The target is a porin family protein from Flammeovirga, and this sequence may be just one domain of it: MKNYLLPILLFSFCTFSSIQFANAQSFKIGGGIGNTFADHKLTNISGSDFNVSDNALAWKVFAGVGKKFLGIEGGYRSLGKVKANDGGYDYESKITGWDVSLRGKIQIGPIFGFAKAGAFWAKYENSGSGVQQPGTENDTRFLWGVGAGIILAERLELRLEWEAMDLSSDTHLSTLGLTTAVILGSND

The starting design is a 66-residue minibinder: SFLEELFEVAQEANEVADKRGEEEAIALIIESMATVAEAVKAAVDGDEEKGIDILREYRRELRQLQ

The two are predicted to dock like this:
Amino acid sequence: MKNYLLPILLFSFCTFSSIQFANAQSFKIGGGIGNTFADHKLTNISGSDFNVSDNALAWKVFAGVGKKFLGIEGGYRSLGKVKANDGGYDYESKITGWDVSLRGKIQIGPIFGFAKAGAFWAKYENSGSGVQQPGTENDTRFLWGVGAGIILAERLELRLEWEAMDLSSDTHLSTLGLTTAVILGSND
Amino acid sequence: SFLEELFEVAQEANEVADKRGEEEAIALIIESMATVAEAVKAAVDGDEEKGIDILREYRRELRQLQ
Repeated sequence: MKNYLLPILLFSFCTFSSIQFANAQSFKIGGGIGNTFADHKLTNISGSDFNVSDNALAWKVFAGVGKKFLGIEGGYRSLGKVKANDGGYDYESKITGWDVSLRGKIQIGPIFGFAKAGAFWAKYENSGSGVQQPGTENDTRFLWGVGAGIILAERLELRLEWEAMDLSSDTHLSTLGLTTAVILGSND
Repeated sequence: SFLEELFEVAQEANEVADKRGEEEAIALIIESMATVAEAVKAAVDGDEEKGIDILREYRRELRQLQ
């Protein structure tokens, strides 16, 4: 099983590199910081719903490749520690993972708007005063986002970005962040 | 693979959009993003082959517009 993954990854890398030589116009690498907003809906025994909300510091590092309108971004991120209270029990989860997305961009001069759609491979590390069996849980969720930014001197990208990650019907995570990236190669 | 199809959609949609006026290019970008969102949701839900098929069908449409 694992021997098949390495040849597949190498083949994909070679294919990606060939496409870059023929068509790719720009590459970027960057990072960002932001705030994670968690919203968790609970139902009491009376059948009434109520919400628990939490905030956490988020960060990411990312790279991208693409052209004027569409590109692909990928990176590693932390959504921080997200707390929940269910039935009187407190726990915390640290959420990290990799993401990959398609980014669509419309640019007028140095200013642009964008949207993204992709996947987030989340890793949860559970801890807290009420948790006696801390553990790691993995999950894959849909990621989407929108935002706006500027490109300075055709080399520096600065973005304000809102992203949402659907983790379950009862738990929604979003982030608001500021990212910066250095653009390498030609920028059309 | 899914990632290869995704990259090809991005490349091919860029090529079509470059040949269009601004309004048509925006419409194509929106359609491309919506199609990719559908394909990614299928793959995340465990049906990667459905996601790949969605991308391949969209690529056929893009080639007809070139």

The site is a largely hydrophobic stretch of the target's strands, including Leu70, Ile72, Leu102, Ile106 and Phe142, beside a loop carrying Lys67, Lys68 and Phe69. The binder's first helix meets the loop and nearby strands, while its second runs from target Phe69 across to Phe142. Every structure and binding effect described here is computed, and none is measured.

Each variant is compared with the template, the best design up to that point.

## Variant 1: Glu15Asp

Glu15, in the binder's first helix, has no stable contact with the target.

With aspartate here, predicted affinity is much higher. Asp15 forms a salt bridge with target Lys67. The charge is unchanged, so the likely advantage is geometric: a shorter, less flexible side chain may hold the carboxylate where the lysine can meet it. This variant becomes the template.

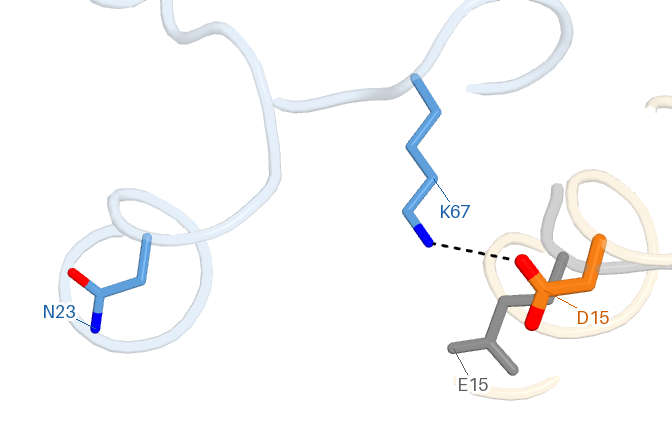
Glu15Asp near target Asn23 and Lys67, with the old side chain in gray, the new one in orange and target residues in blue. Only one of the repeated predictions is pictured each time, with dashes for its possible hydrogen bonds; only those that persist from model to model count as bonds in the text.

## Variant 2: Leu3Lys

In the template, Leu3 rests against target Phe13 from the start of the first helix.

The replacement is predicted to be very damaging. Lys3 finds no lasting partner, and although the second helix picks up contacts, binder Leu6 leaves target Ile72 and binder Ala37 leaves target Phe142. A charged side chain is probably a poor substitute in this hydrophobic contact. Leu3 stays.

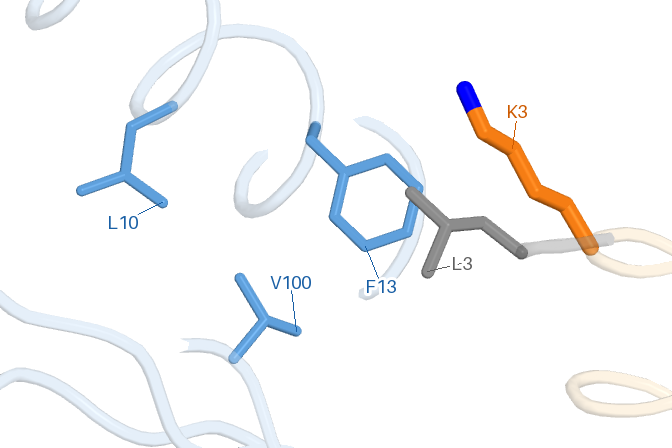
Leu3Lys with target Leu10, Phe13 and Val100.

## Variant 3: Asp18Pro

Binder Asp18, late in the first helix, only grazes target Lys68 and Phe69.

Predicted affinity decreases sharply. Pro18 does pack against target Phe69, but binder Ala25 loses that ring, and the hydrogen bond from binder Gln11 to target Gln25 disappears. Proline lacks the amide hydrogen a helix needs, so it may distort the segment facing the loop. The template is unchanged.

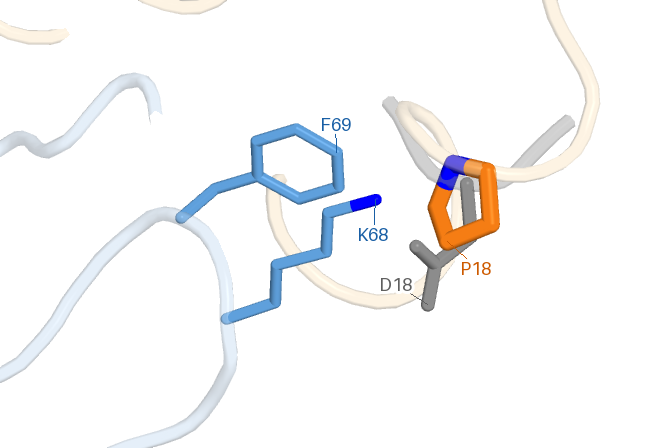
Asp18Pro beside target Lys68 and Phe69.

## Variant 4: Glu4Trp + Val40Tyr

Glu4, in the first helix, makes no regular contact with the target. Val40, in the second, lies on target Gly118, Ala119 and Phe142.

Together they have a negative predicted effect. Trp4 remains without a partner. Tyr40 keeps the valine's contacts, adds target Ala117 and hydrogen-bonds to the backbone of target Val100. An exposed tryptophan or an oversized tyrosine could be the cost, but the pair cannot be separated, and neither is kept.

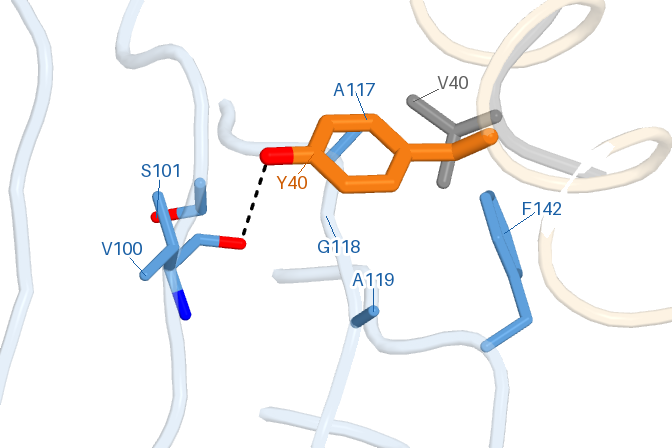
Val40Tyr among target Val100, Ser101, Ala117, Gly118, Ala119 and Phe142.

## Variant 5: Lys41Arg

Lys41 leans on target Phe142 from the binder's second helix.

Arginine is predicted to be advantageous. It touches the same residue, so the contacts alone do not explain the gain. Its flat guanidinium group may suit an aromatic neighbor better than lysine's amine does. Arg41 joins Asp15 in the template.

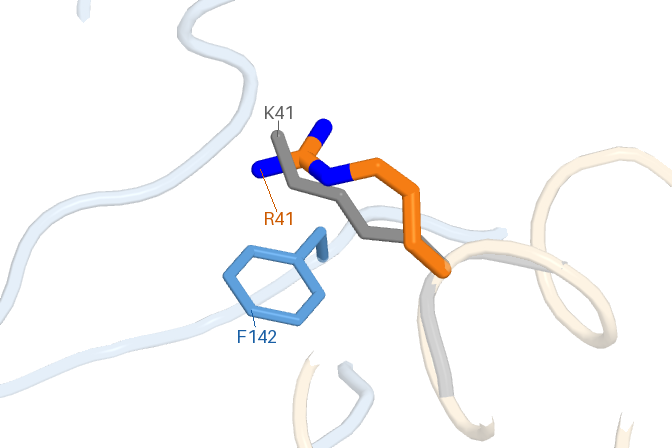
Lys41Arg next to target Phe142.

## Variant 6: Ser32Thr + Val44Asn

Both positions are in the second helix. Ser32 brushes target Leu70 and Leu102, while Val44 packs against target Thr140 and Arg141.

Predicted affinity is far lower, and the binder can no longer be placed reliably on the target, so no new contacts can be described. Asparagine may remove a useful nonpolar anchor, or threonine's extra methyl may crowd the leucines. Both replacements are dropped.

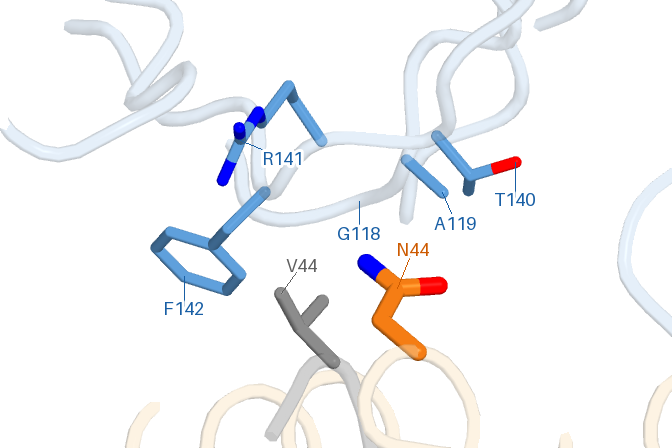
Val44Asn with target Gly118, Ala119, Thr140, Arg141 and Phe142.

## Variant 7: Val36Ile

Midway along the second helix, Val36 sits against target Leu102.

One added carbon brings a large decrease in predicted affinity. Ile36 still touches that leucine, but contacts rearrange along both helices. Some appear, such as binder Ala10 with target Leu70, while the salt bridge from binder Asp15 to target Lys67 is among those lost. The larger side chain plausibly shifts the whole binder on the sheet. Valine is retained.

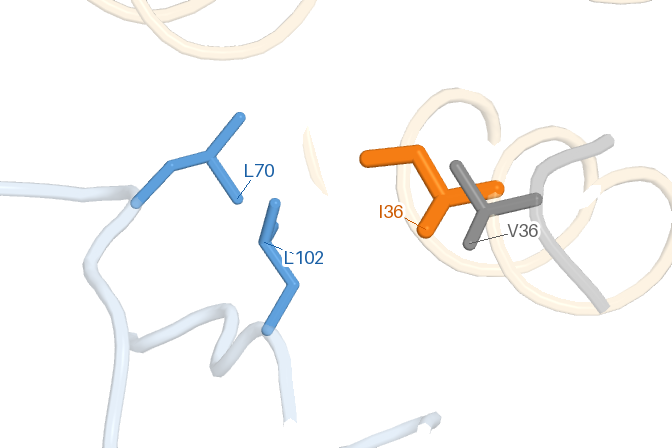
Val36Ile near target Leu70 and Leu102.

## Variant 8: Ile26Phe + Ile29Val

These residues are a turn apart in the second helix. In the template, Ile26 contacts target Ile106, and Ile29 contacts target Phe69.

Predicted affinity increases. Phe26 stays on target Ile106, and Val29 touches target Gly104 as well as Phe69. Further along, binder Ser32 gains target Leu70 and binder Val44 gains target Ala119 and Phe142, though binder Ala37 loses Phe142. Redistributing bulk may let the helix settle more evenly, but the credit belongs to the pair. Both enter the template.

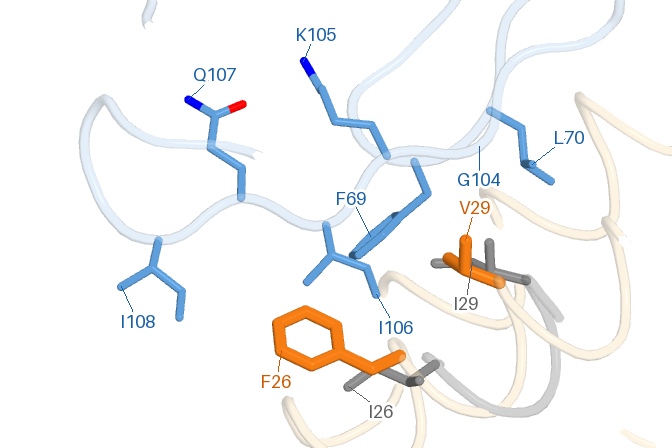
Ile26Phe + Ile29Val with target Phe69, Leu70, Gly104, Lys105, Ile106, Gln107 and Ile108.

## Variant 9: Asn14Asp + Met33Phe

Asn14, in the first helix, packs against target Lys67 and Leu70 and hydrogen-bonds to the backbone of Phe69 and Leu70. Met33, in the second, spans target Leu102, Gly104 and Lys116.

The predicted effect is strongly negative. Asp14 keeps both backbone bonds and adds one to target Lys68. Phe33 leaves target Leu102 and Gly104 to lie on Ala115, Lys116 and Ala117. That displacement looks the likelier cause, though this variant alone cannot establish it. The template stands.

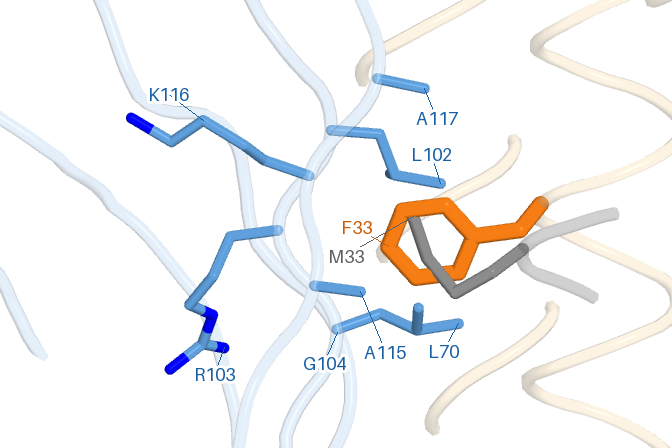
Met33Phe with target Leu70, Leu102, Arg103, Gly104, Ala115, Lys116 and Ala117.

## Variant 10: Ala17Thr

From the first helix, Ala17 presses its methyl group against target Phe69.

With threonine, predicted affinity is much lower. Thr17 still meets the ring, but binder Asn14 loses its hydrogen bond to that residue's backbone, and binder Leu6 comes off target Leu102. Contacts gained elsewhere do not compensate. A branched side chain probably needs more room than the loop allows, so alanine remains.

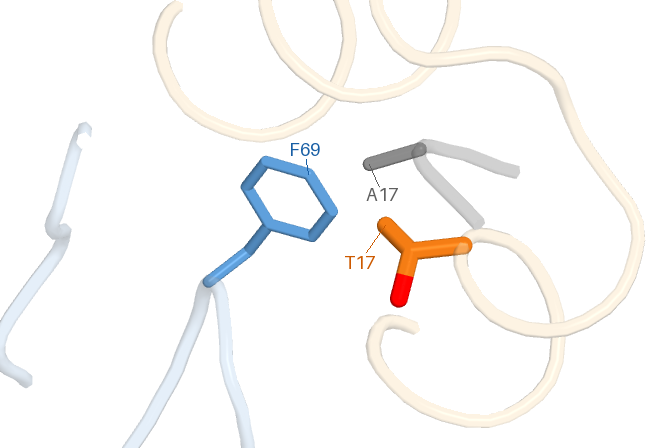
Ala17Thr against target Phe69.

## Variant 11: Met33Phe

This time Met33, which contacts target Leu102, Gly104 and Lys116, is replaced alone.

Predicted affinity decreases steeply. The ring again lies on target Ala115, Lys116 and Ala117, and binder Ser32 loses target Leu70. This replacement is therefore enough to account for the result of variant 9. Flexible methionine can apparently follow the hollow over the glycine where a rigid ring cannot. Met33 is kept.

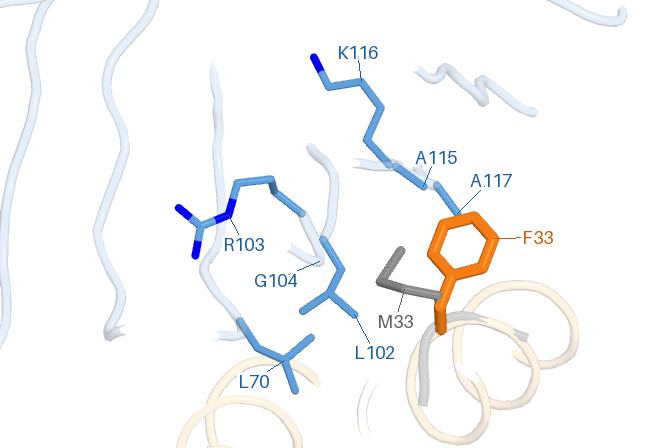
Met33Phe alone, shown with target Leu70, Leu102, Arg103, Gly104, Ala115, Lys116 and Ala117.

## Variant 12: Asn14Asp

Here the only change is to binder Asn14, which touches target Lys67 and Leu70 and bonds to the backbone of Phe69 and Leu70.

Aspartate is predicted to be tolerated, with essentially no change in affinity. It accepts hydrogen bonds from the backbone of target Lys68, Phe69 and Leu70, suggesting that either short polar side chain can hold this loop. The extra bond may be offset elsewhere, as binder Arg41 loses a salt bridge to target Asp166 that the current template has. Asn14 stays.

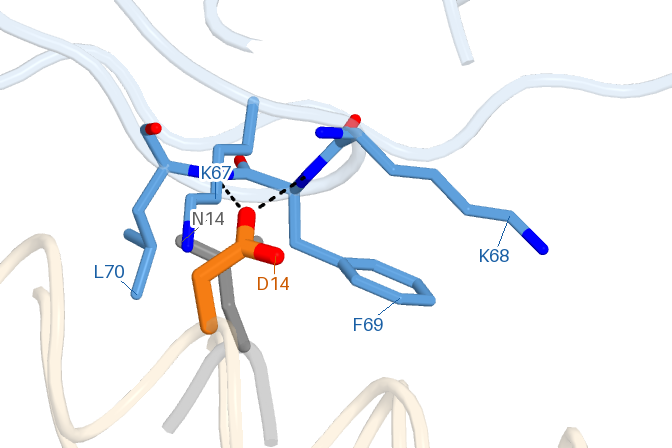
Asn14Asp beside target Lys67, Lys68, Phe69 and Leu70.

## Variant 13: Asp18Gly

In the current template, binder Asp18 makes only glancing contact with target Phe69.

Glycine is predicted to be damaging. The faint contact persists, but binder Gln11 loses its bond to target Gln25, and binder Val44 loses target Ala119. Glycine and proline are both poor helix formers, so this position may matter mainly for the binder's own shape. Aspartate is retained.

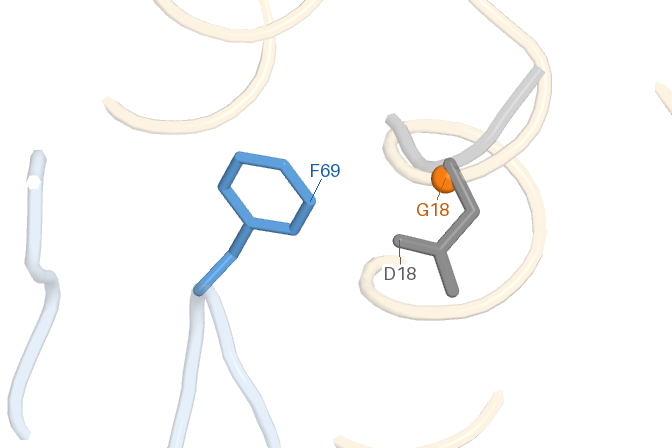
Asp18Gly near target Phe69.

## Variant 14: Asn14Asp + Val40Ile

Binder Asn14 holds the backbone of target Phe69 and Leu70, while binder Val40 now rests on target Gly118 and Phe142.

Predicted affinity is about level with the template's. Asp14 repeats its bonds to the loop, and Ile40 extends to target Ala117, while a few contacts elsewhere lapse. Since Asn14Asp is neutral alone, position 40 appears to have room for an extra carbon, unlike position 36. Neither replacement is carried forward.

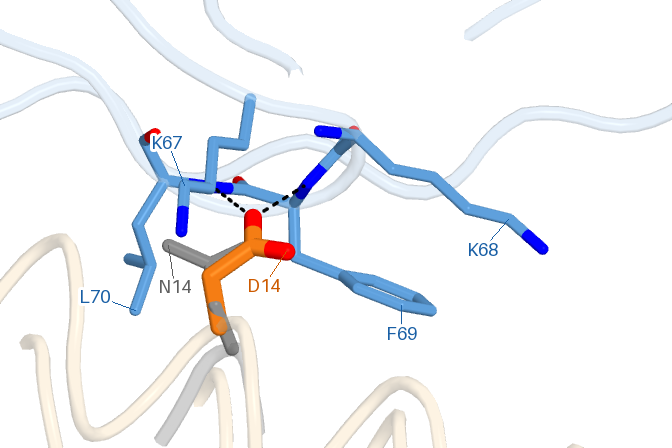
Asn14Asp from the double variant, with target Lys67, Lys68, Phe69 and Leu70.

## Variant 15: Arg41Val

Binder Arg41 packs against target Phe142 and, in this template, forms a salt bridge with target Asp166.

Valine makes predicted affinity far lower. It still touches the ring but cannot make the salt bridge, and binder Val44 loses target Ala119 and Phe142. Taken with the lysine comparison, this suggests a preference for a long, positive side chain. Arg41 remains.

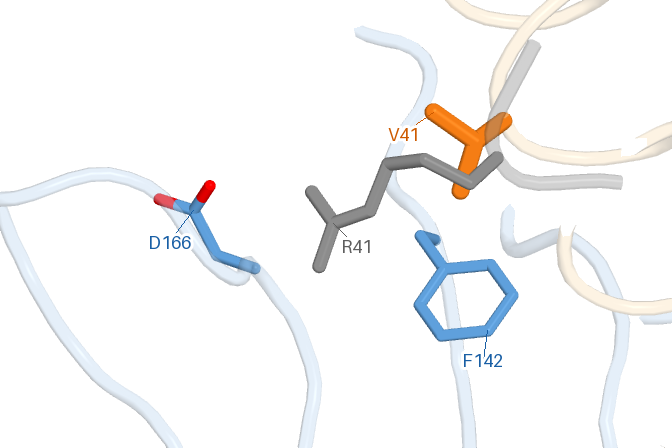
Arg41Val with target Phe142 and Asp166.

## The resulting design

The best design overall is variant 8, carrying Glu15Asp + Ile26Phe + Ile29Val + Lys41Arg. Its interface is modelled with confidence, and its predicted affinity is much higher than that of the starting design.

Its sequence is: SFLEELFEVAQEANDVADKRGEEEAFALVIESMATVAEAVRAAVDGDEEKGIDILREYRRELRQLQ

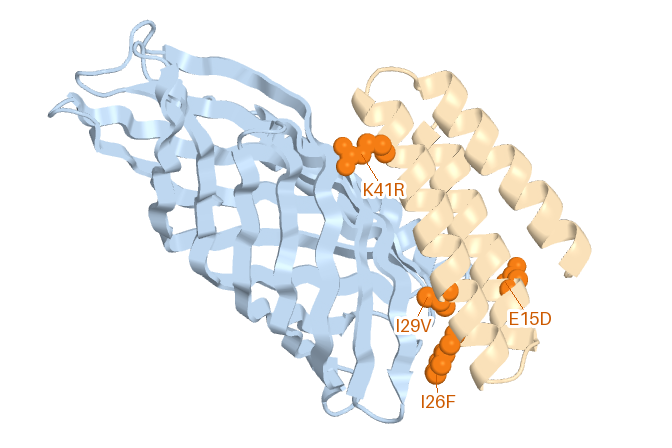
The whole final complex, with the target in pale blue, the binder in pale orange and side chains that differ from the start as orange spheres.

## What this target wants

At the target's loop, the predictions favor short side chains: Asp15 to pair with target Lys67, asparagine or aspartate at binder position 14 to bond to the backbone, and a small Ala17 against target Phe69.

Across the strands, they favor closely fitted nonpolar residues. Binder Leu6 and Phe7 cover target Leu102 and Ile72, and the Phe26 and Val29 pair covers target Ile106, Phe69 and Gly104. The binder's center prefers flexible Met33 and compact Val36. Around target Phe142, the favored binder residues are valine or isoleucine at 40, Val44, and Arg41, which can also reach target Asp166.

The predictions argue against extra bulk at binder positions 17 and 36, a rigid ring at 33, proline or glycine at 18, lysine at 3 and valine at 41. Glu4Trp + Val40Tyr and Ser32Thr + Val44Asn are disfavored as pairs. New contacts often accompany lower predicted affinity here, so a replacement is best judged by how both helices sit afterward.